# Shaping a nanobody against a bacterial glyoxalase-family protein

The target is a bacterial glyoxalase/bleomycin resistance/extradiol dioxygenase family protein: MEKLKPYLMFNGDCEEAVNFYKTCFNGEIAILRRYGDSPMEVPETQKNKILHVELQFWGGSILASDQMDSAESSKTANSSIQLSLGFEDPLKMEKTFNCLKQDGQVTMELKEQFWGEKFGMLTDKFGIKWMFNCPKKESA

The starting binder is a nanobody: QVQLVESGGGLVQVGGSLRLSCVVSGSTFIHDIVGWYRQAPGKRREMVADIFIFDMTKYAGSVKGRFTISRDNAKKTSYLQMNNVKPEDTGVYYCRLWDGRDYWGQGTQVTVSS

Predicted complex (target, then binder):
């Protein structure tokens, strides 16, 4: 089954970020490769940085890496991309939201919207933008 | 099965240009490191250039500013543009792919003549 996998670029804090997401999503790191284990010649300060990591959670994946120290960051596009998390369980949504908001910025409080879904938005402490939605249960 | 096929080698005059290609099959390619290595007669194989995702590149000091590595992910192909070649650039050029394991091509000969 074809799946979309976002690829996130970090500037030296990829491992911290991915471990944070692993905790918040209760995920699993499936692949982790460091620059020092690769044939790429890098300074000592880069050897422990993440060349490539795959975090698996909820049947999907996030891919990530650290930029090389001398790489220009102009390729990092904050082009209005946000990662949307859909939930069936509002308690799981609230728990995840509260985890990801730590040391970040809530940009829309998690609450029921006029269209009937519970919705919220935040930018996490690593600068990744998240949206949260959960359909309202049917009225009895 | 991963396979690497180099092409584009040959005779080139000092100060001239040559473009090498490496076509990769049997890998996902885009998350792998692709590199070019060379071996002169009687010498060890040495790194020339590496490229990873988002055009993160590294070059040997002896070729920096003269050679450019690039990749075309749709064609699963890496290129080595060799400009202003020197006699010391003569050798067999090998494509390398690394996905946690090493894969090598058969090599293509580059001969720089005066």
């Amino acid at each position: 089954m074809e799946k979309l996998k976002p690829y996130l670029m970090f500037n030296g804090d990829c491992e911290e970020a991915v471990n944070f997401y692993k905790t918040c999503f209760n995920g699993e790191i499936a692949i982790l490769r460091r620059y020092g284990d690769s044939p790429m010649e890098v300074p000592e300060t880069q050897k422990n940085k993440i060349l490539h990591v795959e975090l698996q959670f909820w049947g999907g994946s996030i891919l990530a890496s650290d930029q090389m120290d001398s790489a220009e960051s102009s390729k990092t596009a904050n082009s209005s991309i946000q990662l949307s998390l859909g939930f069936e369980d509002p308690l799981k949504m609230e728990k995840t939201f509260n985890c990801l908001k730590q040391d970040g910025q809530v940009t829309m409080e998690l609450k029921e919207q006029f269209w009937g879904e519970k919705f919220g938005m935040l930018t996490d402490k690593f600068g990744i933008k998240w949206m949260f939605n959960c359909p309202k249960k049917e009225s009895a | 099965q991963v396979q690497l096929v180099e092409s584009g080698g040959g005779l080139v005059q000092v100060g001239g240009s040559l473009r090498l290609s490496c076509v990769v099959s049997g890998s996902t390619f885009i998350h792998d490191i692709v590199g070019w290595y060379r071996q002169a007669p009687g010498k060890r194989r040495e790194m020339v250039a590496d490229i990873f995702i988002f055009d993160m590149t590294k070059y040997a000091g002896s070729v920096k500013g003269r050679f450019t590595i690039s990749r075309d992910n749709a064609k699963k192909t890496s290129y080595l543009q060799m400009n202003n070649v020197k006699p010391e650039d003569t050798g067999v050029y090998y494509c390398r792919l690394w996905d946690g394991r090493d894969y090598w091509g058969q090599g293509t000969q580059v001969t720089v003549s005066s």

The site spans target strand residues Y7, M9, R33, L51 and H52, the stretch from D37 to M40, and loop residues Q67 and M68. All three of the nanobody's binding loops, or CDRs, reach it. Numbering is sequential along each chain.

Every structure and verdict on binding here comes from prediction, with nothing measured. Each trial mutates the template, our best design so far, which is replaced only when a variant beats it.

## 1. M56F/T57W

Is M56F/T57W, in CDR2, neutral for binding?

Result: No, it is predicted to be detrimental. M56 lies against target Q67 and M68, while T57 grazes M68. The variant has no reliable pose; perhaps rigid rings fit poorly where flexible methionine and small threonine sit.

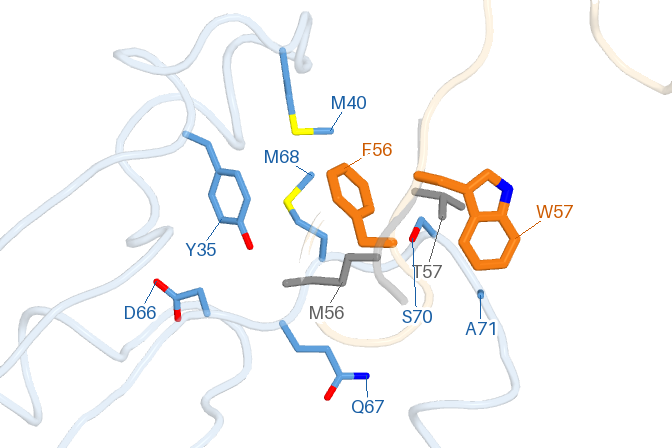
M56F/T57W near target Q67 and M68, with old side chains gray, new ones orange and target residues blue. Here and below, any dashes link polar atoms that lie close in one sampled model; the description keeps to bonds found in a majority of the models.

## 2. H31Y/F52Y/D99N

Where does H31Y/F52Y/D99N land relative to the template?

Result: On par, by prediction. Y31 keeps histidine's contacts with target Y7 and H52 and adds L63. Y52 adds a hydrogen bond to the target's L51 backbone, and N99 retains its backbone bond to target R33. Extra contacts need not mean a better design.

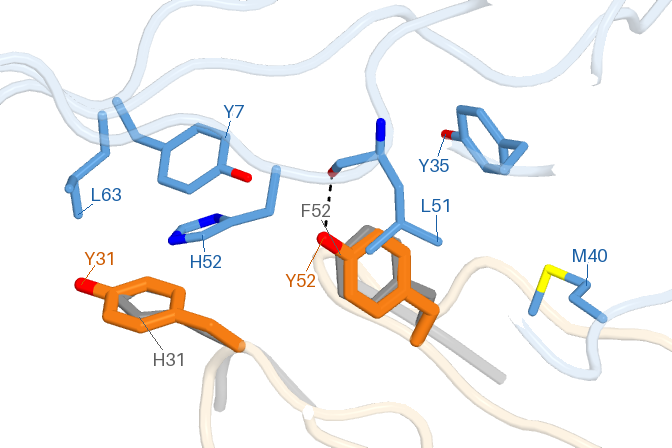
H31Y/F52Y beside target Y7, L51, H52 and L63.

## 3. I33S

How does I33S, in CDR1, alter recognition of the target?

Result: Predicted recognition worsens. Isoleucine rests on target M40 and L51, and with serine the binder cannot be placed confidently. A small polar group probably suits these greasy neighbours poorly.

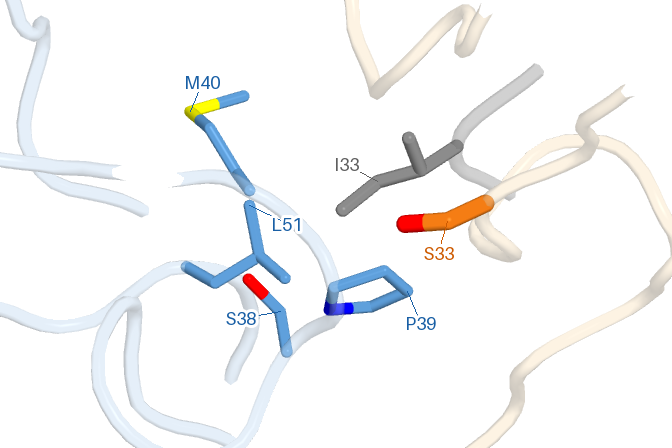
I33S beside target P39, M40 and L51.

## 4. K58Y

How does K58Y fare?

Result: It is predicted to fare worse. This CDR2 lysine lies along target M40 and M68, and no convincing pose emerges with tyrosine, whose ring may be too bulky here.

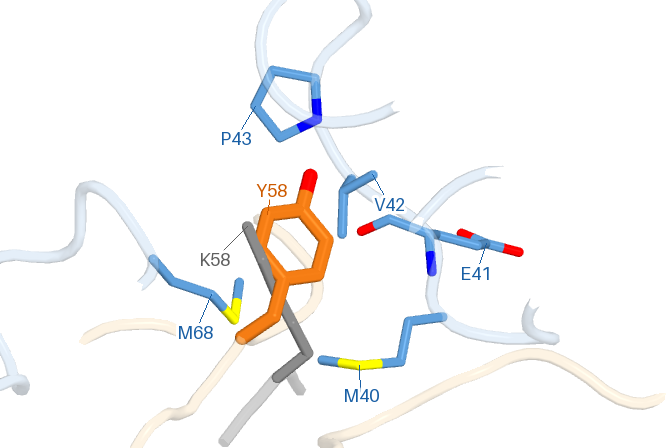
K58Y near target M40, E41 and M68.

## 5. I53P/D99F/G100S

Is I53P/D99F/G100S a neutral change?

Result: No, it is computed to be detrimental. In the template, I53 meets target Y7, while D99 and G100 border target R33. The variant's placement is uncertain. Adding proline or removing glycine could distort the loops, but neither is tested alone.

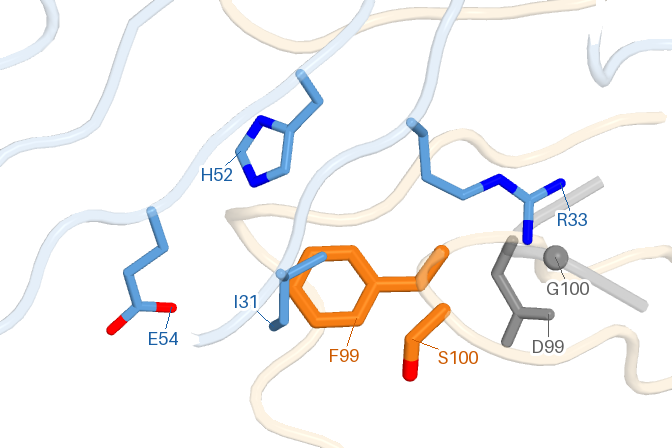
D99F/G100S near target R33 and H52.

## 6. F54S/D99R/G100D

Where does F54S/D99R/G100D land?

Result: Below the template in predicted binding, with no dependable pose. Serine removes the ring covering target Y7 and M9, and arginine brings positive charge near target R33. Either could contribute.

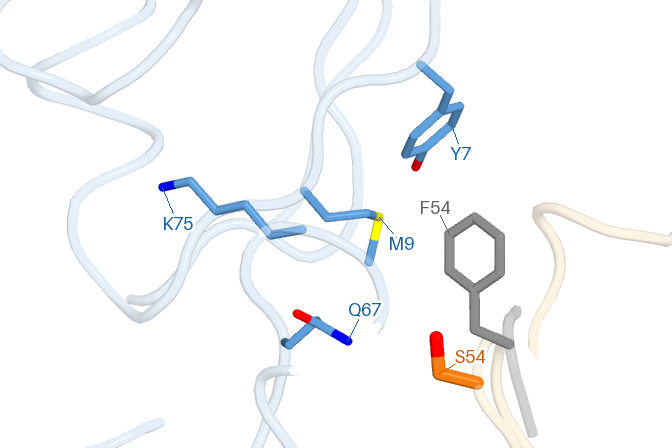
F54S beside target Y7 and M9.

## 7. I33V

What does I33V do to recognition?

Result: Modelled recognition improves, and I33V joins the template. Valine keeps target M40 and trades L51 for P39. Binder H31 gains a backbone hydrogen bond to target R33, and binder F52 reaches target H52. Given serine's result, trimming seems useful provided the side chain stays hydrophobic.

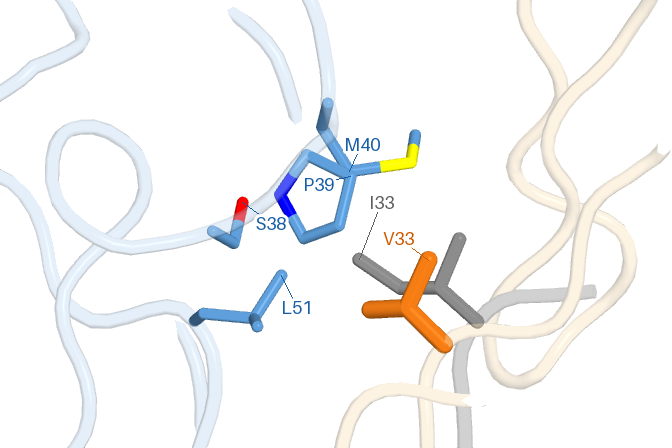
I33V among target P39, M40 and L51.

## 8. F52I/F54E/D99R

How does F52I/F54E/D99R fare against the template?

Result: Far worse, by prediction, and without a trustworthy pose. Binder F52 normally covers target L51 and H52, and binder F54 covers target Y7 and M9. Losing these rings may be costly, though the charge changes could matter too.

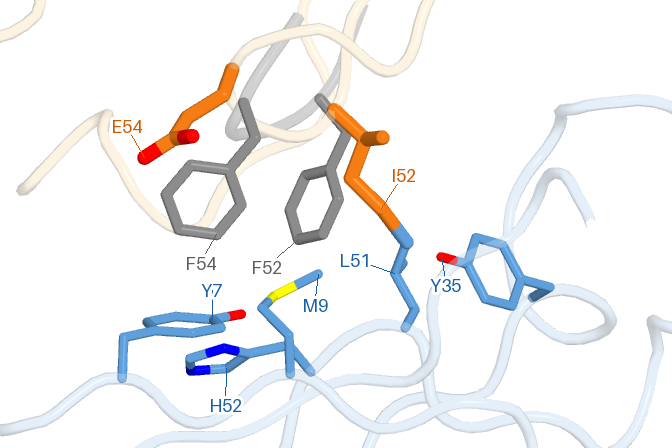
F52I/F54E near target Y7, M9, L51 and H52.

## 9. I53D/F54W

Is I53D/F54W neutral for binding?

Result: No, it is predicted to be strongly detrimental. Both original residues lean on target Y7, and the variant finds no clear placement. Burying aspartate's charge or accommodating the larger tryptophan may be the difficulty.

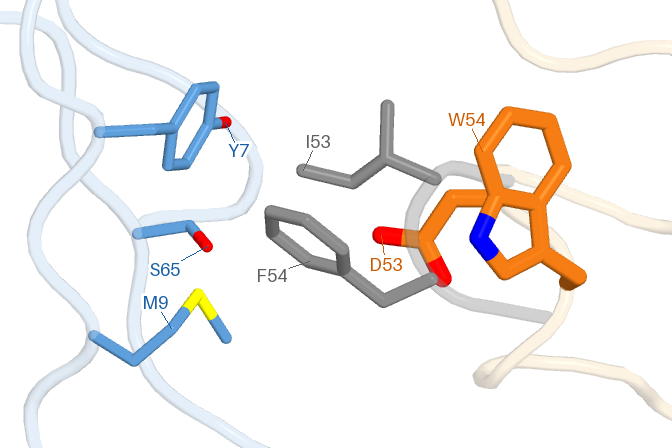
I53D/F54W laid onto the earlier design's pose, near target Y7, M9 and S65.

## 10. H31Y/I51L/K58N

Where does H31Y/I51L/K58N land relative to the template?

Result: Above it in predicted binding, so all three mutations carry forward. Y31 keeps histidine's contacts with target H52 and R33 and adds Y7 and L63. N58 leaves target M68 for E41, hydrogen-bonding to its backbone. Binder position 51 makes no steady contact either way. H31Y brought no net gain with other partners in trial 2, so we cannot credit it alone.

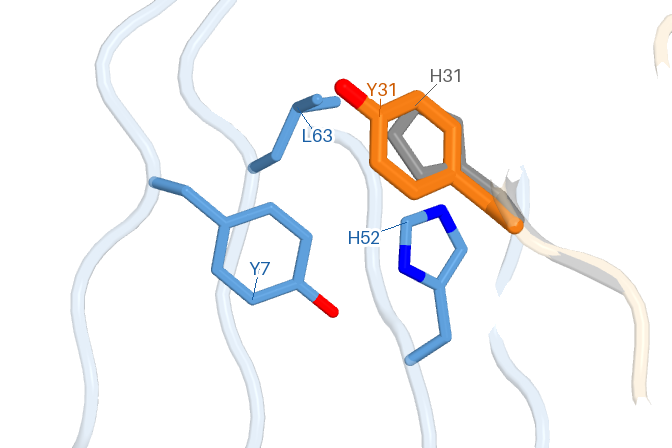
H31Y beside target Y7, H52 and L63.

## 11. I53Q

How does I53Q alter recognition?

Result: Predicted recognition is about unchanged, so I53 stays. Glutamine gives up target Y7 and only brushes M9 and S65. Binder F54 loses its packing, while binder F52 gains target Y35 and M40, which may compensate.

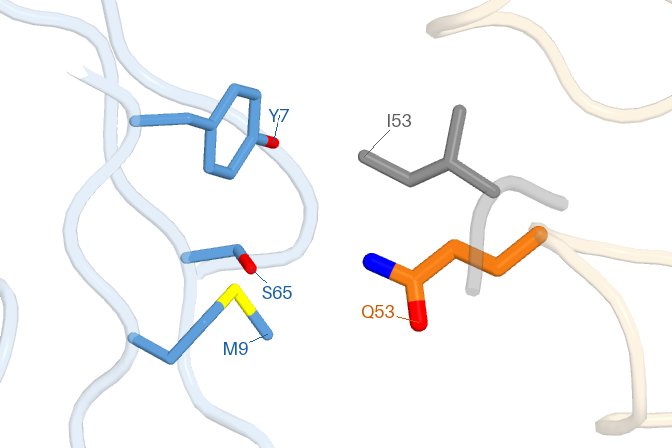
I53Q near target Y7, M9 and S65.

## 12. I30A/T57V

Briefly, how does I30A/T57V fare?

Result: It is predicted to fare better and becomes the template. Position 30 has no steady contact, and position 57 only skims the target before and after. Binder M56 exchanges target Y35 for Q67, and binder F54 leaves target Y7 and M9. These contacts do not explain the gain.

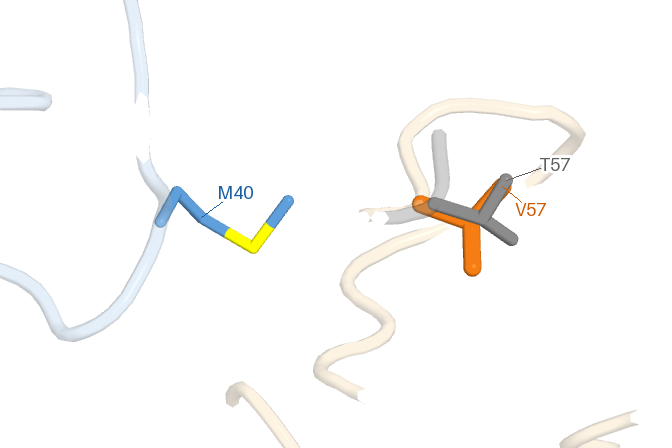
T57V beside target M40.

## 13. Y31S/L51G

Is Y31S/L51G a neutral change?

Result: No, predicted binding suffers greatly. Serine loses tyrosine's packing against target Y7, H52 and L63 and its backbone bond to R33. Binder D32 also loses its salt bridge to target R33. Binder L51 hardly meets the target, but glycine there might loosen CDR2.

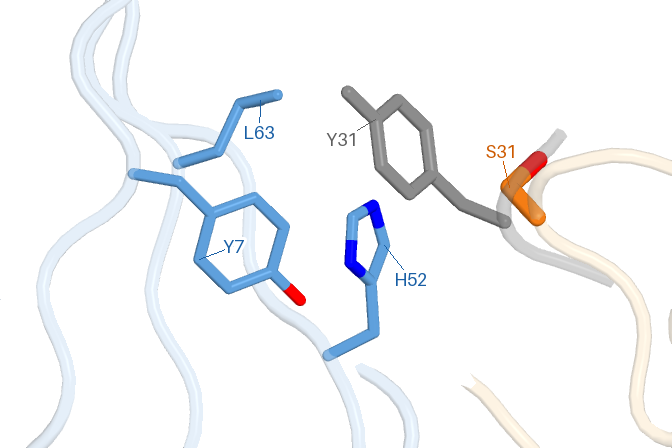
Y31S beside target Y7, H52 and L63.

## 14. I53E

Where does I53E land?

Result: Far below the template, by prediction. Isoleucine sits against target Y7, whereas glutamate yields no reliable pose. Similarly sized glutamine is tolerated on an earlier template, so negative charge is the likely problem, consistent with trial 9.

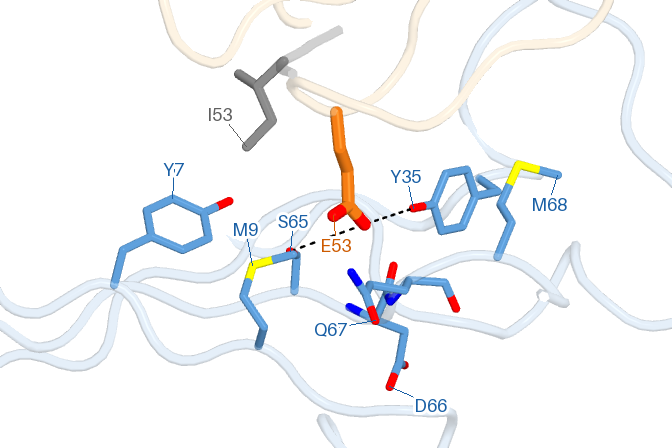
I53E near target Y7, M9, S65 and D66.

## 15. D55V/G100L

How does D55V/G100L affect recognition?

Result: Computed recognition worsens sharply. Valine loses aspartate's light touch on target E72 and S73, while leucine presses against target R33, which glycine only grazes. Binder I53, M56 and N58 lose packing on target Y7, Q67 and E41 respectively, suggesting that CDR2 shifts.

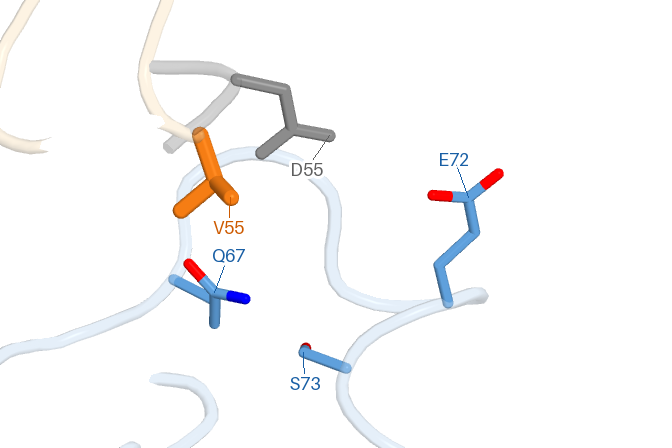
D55V near target Q67, E72 and S73.

## 16. F52Y/D55W/R96F

How does F52Y/D55W/R96F fare against the template?

Result: Far worse in predicted binding. Y52 adds hydrogen bonds to target Y7 and H52, W55 reaches target M9, and F96 keeps arginine's contact with target P39. Binder M56 loses target Q67, but the contacts hardly explain so large a drop.

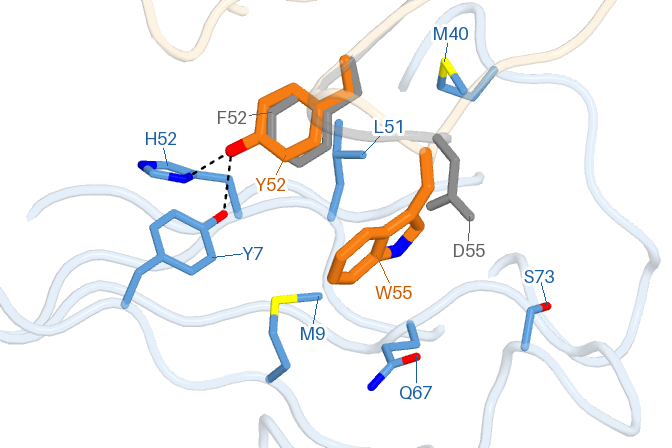
F52Y/D55W near target Y7, M9 and H52.

## 17. V33I/R96G

Is V33I/R96G neutral for binding?

Result: No, it is modelled as highly detrimental. Isoleucine regains target L51, glycine abandons target P39, and binder N58 loses packing on target E41. Reversing trial 7 probably costs something, so R96G cannot take all the blame.

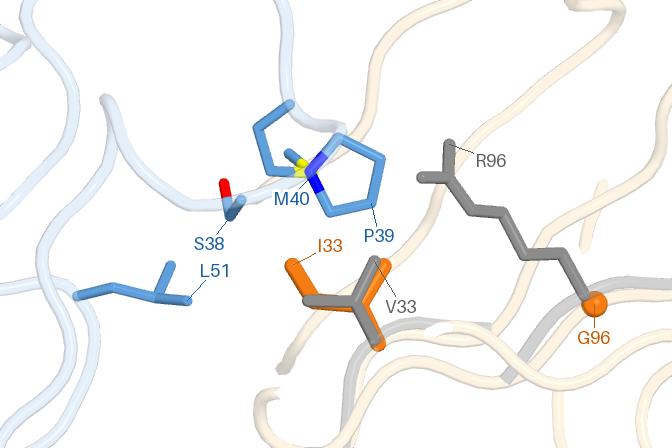
V33I/R96G beside target P39, M40 and L51.

## 18. D99N

Where does D99N, in CDR3, land?

Result: On par with the template in predicted binding, so D99 stays. Both residues hydrogen-bond to target R33 through their own backbone, which may explain why the negative charge is dispensable.

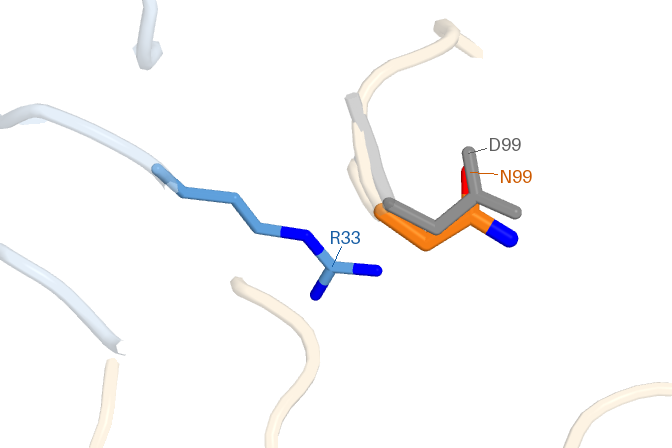
D99N beside target R33.

## What this target wants

The best design carries I30A/H31Y/I33V/I51L/T57V/K58N: QVQLVESGGGLVQVGGSLRLSCVVSGSTFAYDVVGWYRQAPGKRREMVADLFIFDMVNYAGSVKGRFTISRDNAKKTSYLQMNNVKPEDTGVYYCRLWDGRDYWGQGTQVTVSS

It is predicted to bind far better than the start, with moderate confidence in its interface.

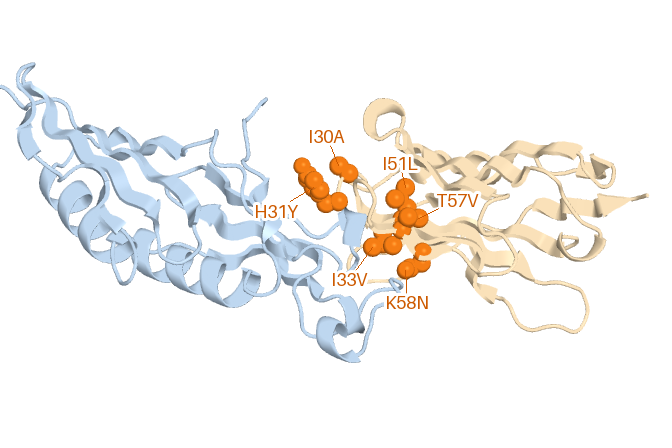
The final complex, target pale blue and binder pale orange, with side chains that differ from the start as orange spheres.

In CDR1, the predictions favor an aromatic at 31 against target Y7, H52 and L63, aspartate at 32 paired with target R33, and compact, hydrophobic valine at 33 on target P39 and M40. Only the valine's benefit is shown in isolation.

In CDR2, they favor a ring at 52 over target L51 and H52, an uncharged residue at 53, flexible methionine at 56 along target M9, Q67 and M68, and asparagine at 58 bonding to target E41. In CDR3, R96 meets target P39, position 99 accepts aspartate or asparagine, and W98, never mutated, spans target R33, D37 to P39 and L51.

The predictions argue against serine at binder position 33, negative charge at 53 and tyrosine at 58. Replacing D55 or R96 also looks risky, though that evidence comes only from combined mutations.